The target was thiol reductase thioredoxin: MSKFGELIDAKVPVLIDFFTEWNEPSVAMNEVIRDVAAALGDKARVIKIDVEKNRELADALRVKGLPTLMIYKAGQMVWRQSGELDANTLITLVQEQA

The starting antibody Fv, numbered sequentially along each chain, was: VH: QVQLQESGPGLVKPSETLSLTCTVSGFSLSGYGLHWVRQAPGKGLEWLGVILPSGLTYYNTPFTSRLTISVDTSKNQFSLKLSSVTAADTAVYYCARSRNSAFDHWGQGTLVTVSS VL: EIVLTQSPDFQSVTPKEKVTITCRASQSAGNLLHWYQQKPDQSPKLLIKHASTLESGIPSRFSGSGSGTDFTLTINSLEAEDAATYYCQQSVKHPYTFGQGTKLEIK

This is the structural model for those sequences.
Amino acid sequence: MSKFGELIDAKVPVLIDFFTEWNEPSVAMNEVIRDVAAALGDKARVIKIDVEKNRELADALRVKGLPTLMIYKAGQMVWRQSGELDANTLITLVQEQA
Amino acid sequence: QVQLQESGPGLVKPSETLSLTCTVSGFSLSGYGLHWVRQAPGKGLEWLGVILPSGLTYYNTPFTSRLTISVDTSKNQFSLKLSSVTAADTAVYYCARSRNSAFDHWGQGTLVTVSS
Amino acid sequence: EIVLTQSPDFQSVTPKEKVTITCRASQSAGNLLHWYQQKPDQSPKLLIKHASTLESGIPSRFSGSGSGTDFTLTINSLEAEDAATYYCQQSVKHPYTFGQGTKLEIK
Repeated sequence: MSKFGELIDAKVPVLIDFFTEWNEPSVAMNEVIRDVAAALGDKARVIKIDVEKNRELADALRVKGLPTLMIYKAGQMVWRQSGELDANTLITLVQEQA
Repeated sequence: QVQLQESGPGLVKPSETLSLTCTVSGFSLSGYGLHWVRQAPGKGLEWLGVILPSGLTYYNTPFTSRLTISVDTSKNQFSLKLSSVTAADTAVYYCARSRNSAFDHWGQGTLVTVSS
Repeated sequence: EIVLTQSPDFQSVTPKEKVTITCRASQSAGNLLHWYQQKPDQSPKLLIKHASTLESGIPSRFSGSGSGTDFTLTINSLEAEDAATYYCQQSVKHPYTFGQGTKLEIK
């Protein structure tokens, strides 16, 4: 995807939260993602993607459980997991991308 | 080649501060979590804490008042200070780095004995 | 704090046999569960990261499986050099914790 390719084409790590508005664990991640973004500033790109508005992308990436969290570095996925994580763990994971 | 090496005194008196340095080579500190882990003789592994590239630190709960982890990028080093030590702090101390939250490289470990 | 309980604590095994070590987490660790090997007087060595990903340079007889709360390290066709203590470690939540260890000895 050229648009998705542009989102993950960054000199810093890219954290992506795949979510839906109706899913309670996805909604719980809103505050976490905001806290991660505030803590990392310009040292990371933090993106939220609504699965229902981006069905084709979500299918191509085999997003099944929500929320699904992904970290990209230099255009490559370096980690993914379904389910919630707290801000401290996500900050740690994002900063460990070499 | 990635290497980590602990250094510091092997004997520390009770109530004093344990101070260790980990010297690294073969990688940039800016892309990794930098951790201290210890192992009391005959026991399992205990995570002490981490310093992240941003300077943020996280410490294991029992150590939050006694532990300081710091980094000196100009020397390719990071350090541990553990204040007010007792015999319970006798252990082999390892430095390690993390990538994607796994400890992929460890130092060889240094034994620190707390004794009068 | 997430407690990791390994089983068994100790196992004496014959070369070429299959060995299974389990790790149970008191709370879900997702896929953020890692396995280490520690030989006497050596530092730990990463074997498996993220539950099932084999670390580069580790023999293919090692494998990991599981997610959530139940994880398994498998050694297919045990070699003499695999005598060691094995630890699981979670990184889903601070503080990071290790299992109590599983010691394997060769008969």

Every structure and outcome described here came from a prediction, and none from an experiment.

For this binder, heavy p.Gly33Ile was predicted to hinder binding severely. Gly33, in CDR-H1, had only grazed target Glu96, and with isoleucine there the antibody could not be placed reliably. A branched side chain probably needed room that this position lacked. The starting design remained the current lead.

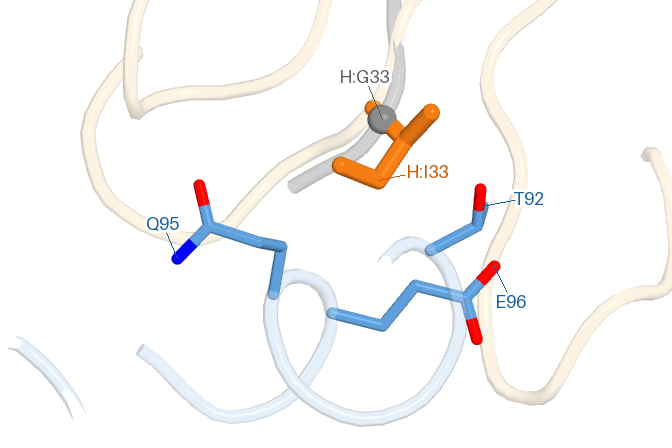
Heavy p.Gly33Ile is shown with the old residue in gray, the new side chain in orange, and target Thr92, Gln95 and Glu96 in blue. Only one of the repeated predictions is pictured each time, with dashes for its possible hydrogen bonds; a bond that most other predictions lack is treated as absent in the text.

In the presence of heavy p.Gly31Arg and light p.His94Thr, modelled binding appeared greatly diminished. Heavy Gly31 had lain lightly against target residues Gln95 to Ala98, while light His94 had packed against target Asn88 and hydrogen-bonded to Thr92. No dependable pose emerged, so either added bulk or the loss of the histidine could have been responsible.

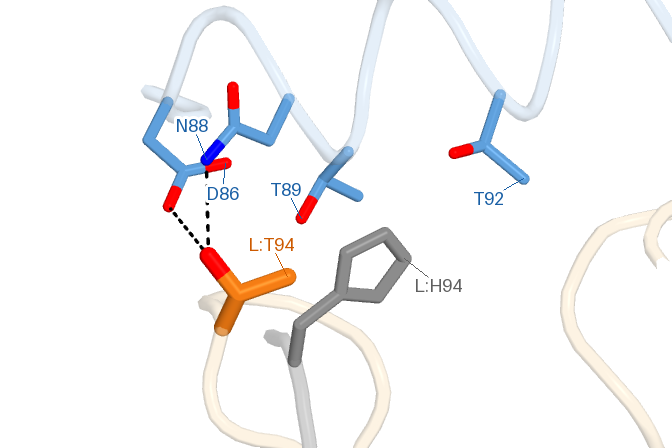
Light p.His94Thr is shown beside target Asp86, Asn88, Thr89 and Thr92.

With heavy p.Gly31Asn, p.Leu56Ile and p.Asn100Asp plus light p.Tyr96Pro, predicted binding weakened sharply. Heavy Asn100 had hydrogen-bonded to target Gln97, whereas the other three residues had made only glancing contact. The new complex was too uncertain to show which substitution mattered.

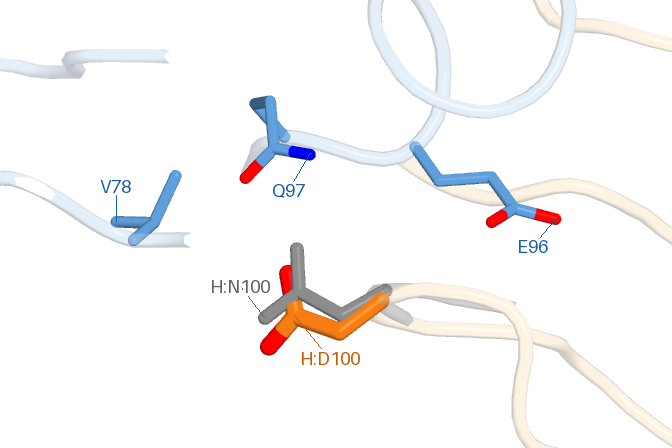
Heavy p.Asn100Asp is overlaid on the earlier pose, near target Val78, Glu96 and Gln97.

Once heavy p.Tyr58Leu and light p.Val92Asn were built in, the target was expected to find the binder an essentially unchanged partner. Heavy Leu58 still rested on target Asn88, without the tyrosine's hydrogen bond. Light Asn92 kept a backbone bond to target Thr89 and gained a hydrogen bond to Gln81, but both it and light Leu32 lost their packing against target Leu85. Gains and losses may have cancelled, and neither substitution was kept.

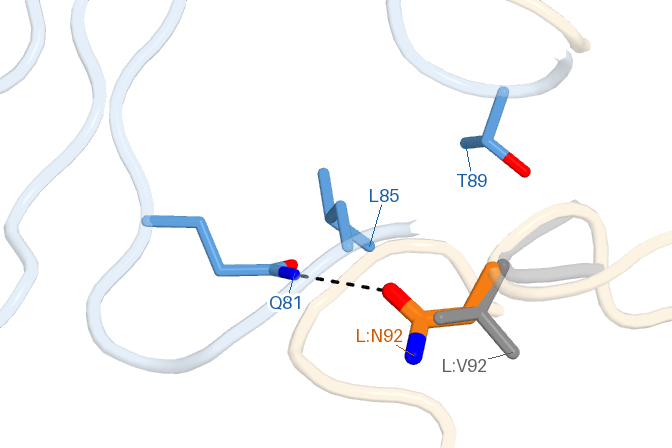
Light p.Val92Asn is shown with target Gln81, Leu85 and Thr89.

The next variant carried heavy p.Ser101Leu; computed affinity increased relative to the current lead. In CDR-H3, serine had offered only a backbone hydrogen bond to target Glu96. Leucine preserved it and settled against target Thr89, Thr92 and Leu93, a helical surface whose methyl groups plausibly suited a nonpolar side chain. Elsewhere, heavy Asn100 and light His50 gained packing against target Trp79, although some contacts lapsed, including the hydrogen bond from heavy Tyr58 to target Asn88. This variant became the current lead.

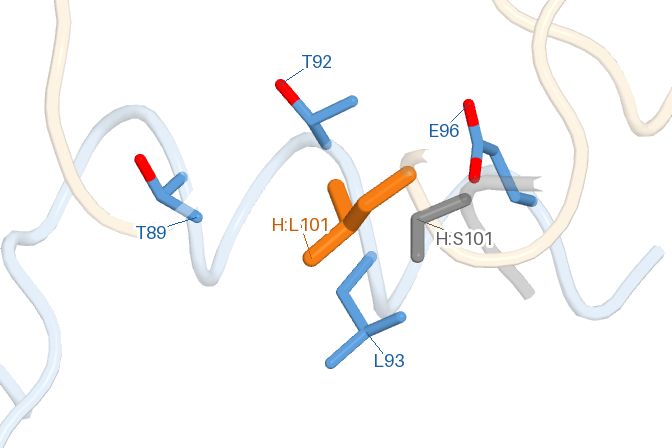
Heavy p.Ser101Leu is shown among target Thr89, Thr92, Leu93 and Glu96.

Heavy p.Ser30Phe with p.Asn100Ile gave no clear change in predicted binding. Heavy Asn100 had contacted target Trp79, Glu96 and Gln97, but the antibody now sat differently, with Ile100 against target Asp35 and backbone-bonded to Asn88. Heavy Phe30 found no lasting contact where serine had brushed target Ala98. The tie therefore said little about isoleucine in the original pose, and the current lead stayed.

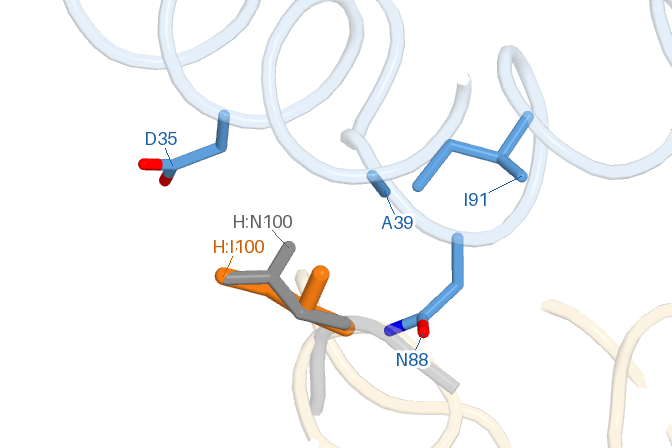
Heavy p.Asn100Ile is shown near target Asp35, Ala39, Asn88 and Ile91, with the old binder overlaid on the new pose.

For this binder, heavy p.Pro53Ser with p.Ser54Leu was predicted to hinder binding. In CDR-H2, Ser53 replaced proline's packing against target Gln95 with hydrogen bonds. Heavy Leu54 gave up a side-chain bond to that glutamine, kept the backbone bond, and leaned on target Lys43 and Gln95. Losing proline's rigidity may have been costly, but the pair did not isolate that effect.

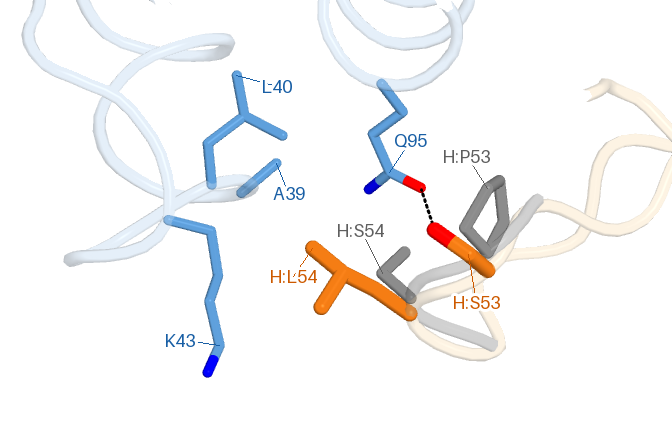
Heavy p.Pro53Ser and p.Ser54Leu are shown with target Ala39, Leu40, Lys43 and Gln95.

In the presence of heavy p.Asn100Leu alone, modelled binding appeared much diminished. Asparagine had packed against target Trp79, with a backbone bond to Glu96 and a side-chain bond to Gln97. Leucine could not supply the latter, which may have mattered in this particular background, but there was no trustworthy pose to confirm it.

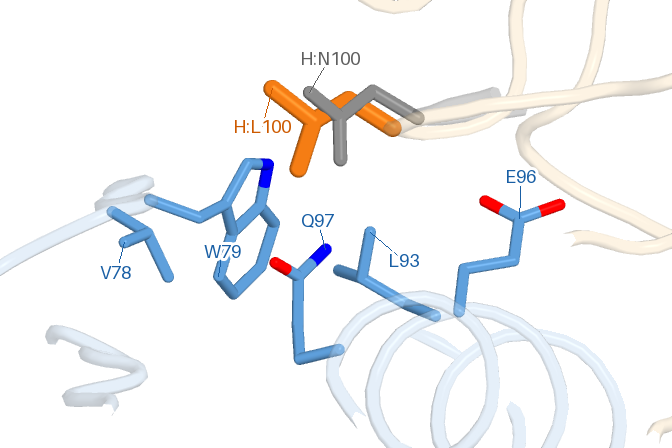
Heavy p.Asn100Leu is shown near target Trp79, Glu96 and Gln97.

With heavy p.Leu56Ile and light p.Tyr96Trp, predicted binding improved. Both old residues had only skimmed the target. Heavy Ile56 now packed against target Ala39, and the larger ring of light Trp96 against target Thr92. Heavy Tyr58 regained its hydrogen bond to target Asn88, while heavy Gly33 lost a backbone bond to target Glu96. A closer fit was a plausible explanation, though neither substitution could be credited alone. Both entered the current lead.

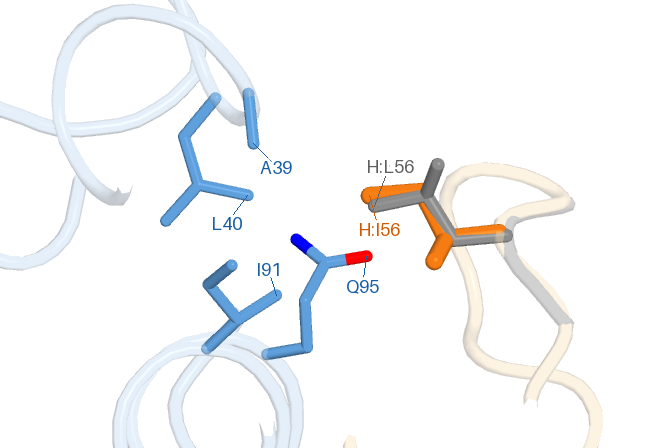
Heavy p.Leu56Ile is shown beside target Ala39, Leu40, Ile91 and Gln95.

Once heavy p.Gly31Asn was introduced, the target was expected to find the binder a looser partner. Like glycine, asparagine scarcely met target Gln95, Glu96 and Ala98, so local contacts did not explain the decline. The cost may have been indirect: heavy Ser54 lost its packing against target Lys43, and heavy Tyr58 its hydrogen bond to target Asn88.

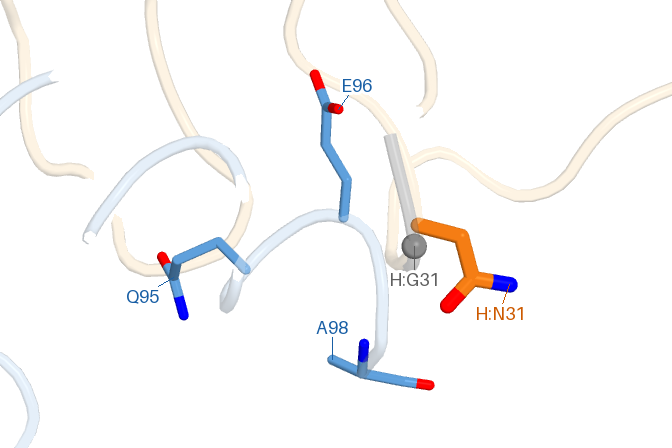
Heavy p.Gly31Asn is shown with target Gln95, Glu96 and Ala98.

Another variant combined heavy p.Ser54Leu, p.Tyr58Phe, p.Arg99Lys and p.Asn100Leu; computed affinity increased relative to the current lead. Heavy Leu54 reached target Leu40 as well as Lys43, and heavy Phe58 lay against target Ile91 as well as Asn88, each trading a side-chain hydrogen bond for nonpolar contact. Heavy Lys99 bonded to the backbone of target Glu96, as arginine had. Heavy Leu100 held on to target Trp79 and Glu96 without the bond to Gln97, and light His94 regained a hydrogen bond to target Thr92.

All four substitutions were carried forward. Both leucines had appeared in poorer variants, which suggested that their effects depended on the surrounding sequence or were outweighed here.

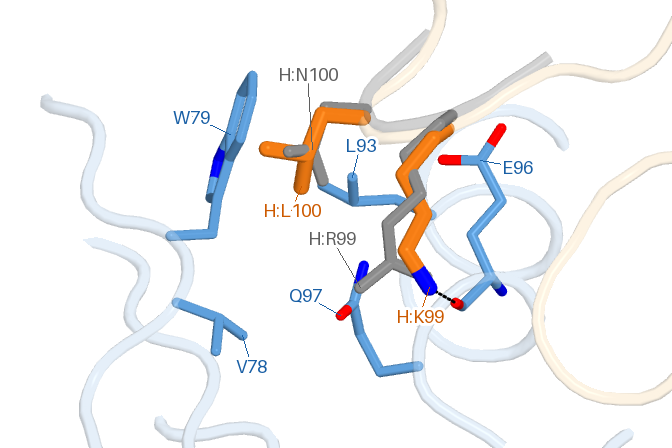
Heavy p.Asn100Leu and p.Arg99Lys are shown near target Trp79, Glu96 and Gln97.

Heavy p.Phe58Tyr, p.Lys99Ser and p.Leu101Pro with light p.His94Tyr made a far worse binder in the prediction. The pose shifted: heavy Pro101 merely brushed target Thr92, heavy Ser99 lost target Glu96, and heavy Tyr58 left target Asn88 and Ile91. Light Tyr94 stayed against target Asn88 but made no bond to Thr92. Proline, which lacks an amide hydrogen and restricts the backbone, may have disrupted CDR-H3, although it was not tested alone.

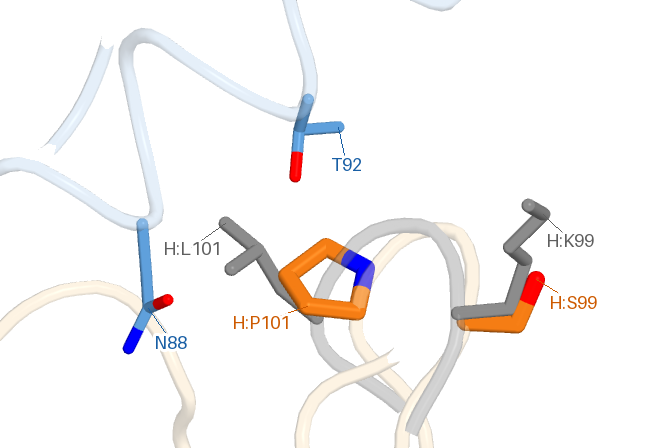
Heavy p.Leu101Pro and p.Lys99Ser are shown with target Asn88 and Thr92, with the old binder overlaid on the new pose.

For this binder, heavy p.Leu100Arg with light p.Trp96His was predicted to hinder binding. Arginine retained leucine's contacts and added a hydrogen bond to the backbone of target Val78. However, light His96 lost tryptophan's faint contact with target Thr92, light His94 lost its bond to the same threonine, and heavy Pro53 slipped off target Ala98. The added bond apparently did not compensate.

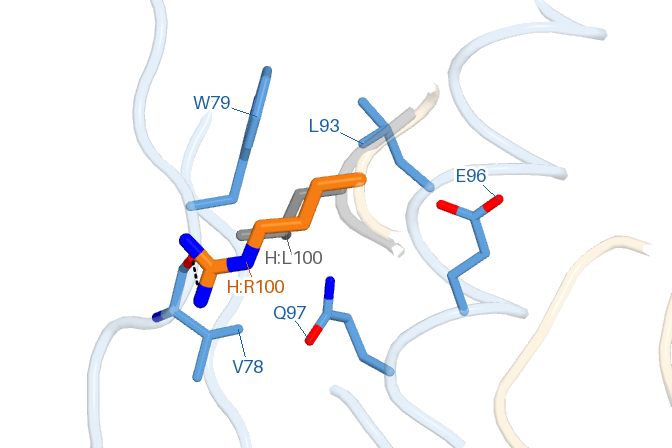
Heavy p.Leu100Arg is shown beside target Val78, Trp79 and Glu96.

In the presence of the reversion heavy p.Leu101Ser, modelled binding appeared diminished. The backbone bond to target Glu96 survived, but packing against Thr89, Thr92 and Leu93 disappeared, and heavy Leu100 moved from target Trp79 to Val78 and Gln97. Leucine had now outperformed serine in two backgrounds, supporting the value of covering this helix.

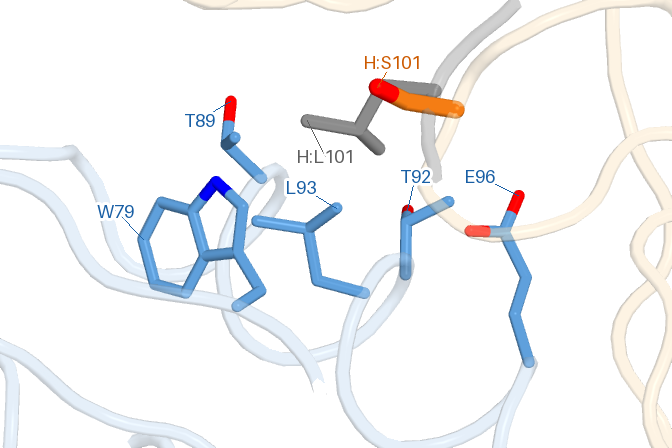
Heavy p.Leu101Ser is shown among target Trp79, Thr89, Thr92, Leu93 and Glu96.

With heavy p.Gly31Tyr, predicted binding weakened. The ring packed against target Ala98, which glycine had hardly reached, and the light chain gained contacts with target Leu85 and Asp86. In exchange, heavy Pro53 lost target Ala98, heavy Leu54 lost target Leu40, and light His94 lost its bond to target Thr92. Accommodating the side chain seemed to disturb more useful contacts.

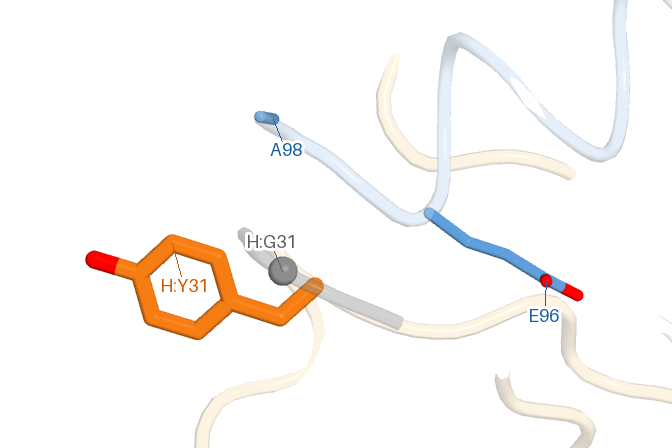
Heavy p.Gly31Tyr is shown with target Glu96 and Ala98.

When heavy p.Gly31Tyr and light p.His50Met were built into the current lead together, the target was expected to find it a much looser partner. Heavy Tyr31 again took target Ala98 from heavy Pro53. Light Met50 lost histidine's slight contact with target Trp79, and light Leu32 moved from that tryptophan to target Gln81. The larger decline than with tyrosine alone suggested that histidine helped maintain the fit around target Trp79.

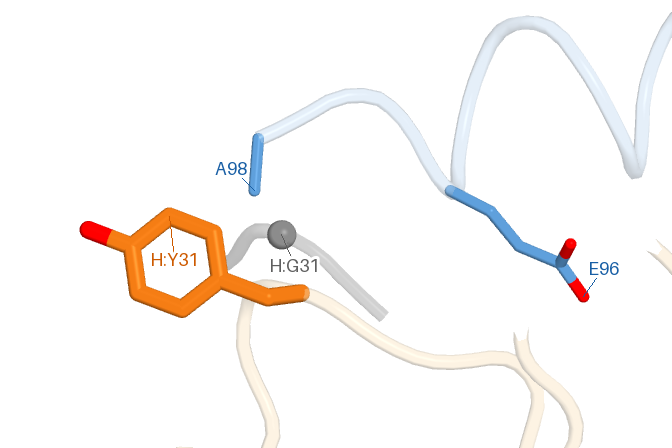
Heavy p.Gly31Tyr is shown in the paired variant, beside target Glu96 and Ala98.

The best design overall carried heavy p.Ser54Leu, p.Leu56Ile, p.Tyr58Phe, p.Arg99Lys, p.Asn100Leu and p.Ser101Leu, with light p.Tyr96Trp. It was predicted to bind far better than the starting antibody, through a confidently modelled interface.

Its sequence was: VH: QVQLQESGPGLVKPSETLSLTCTVSGFSLSGYGLHWVRQAPGKGLEWLGVILPLGITFYNTPFTSRLTISVDTSKNQFSLKLSSVTAADTAVYYCARSKLLAFDHWGQGTLVTVSS VL: EIVLTQSPDFQSVTPKEKVTITCRASQSAGNLLHWYQQKPDQSPKLLIKHASTLESGIPSRFSGSGSGTDFTLTINSLEAEDAATYYCQQSVKHPWTFGQGTKLEIK

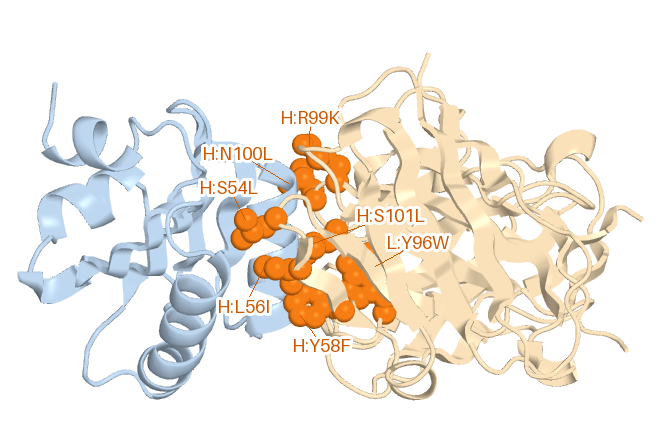
The whole final complex is shown with the target in pale blue, the binder in pale orange, and side chains differing from the start as orange spheres.

The predictions favored nonpolar cover for the target helix from Asn88 to Gln97. The clearest case was leucine at heavy 101, against target Thr89, Thr92 and Leu93. Heavy Leu52, Pro53 and Phe58 extended that cover, heavy Leu54 reached target Leu40 and Lys43, and heavy Leu100 and light Leu32 met target Trp79. Hydrogen bonds tied heavy residues 98 to 101 to target Glu96, the light Val92 backbone to target Thr89, and light His94 to target Thr92. Apart from heavy Leu101, the retained substitutions were favored only in combination, and heavy Leu100 fared badly when introduced alone.

The predictions also favored keeping glycine at heavy 31 and 33, where every variant with a larger residue fared worse. On the less direct evidence of combined substitutions, they argued against proline at heavy 101 and against replacing heavy Pro53, light His50 or light His94.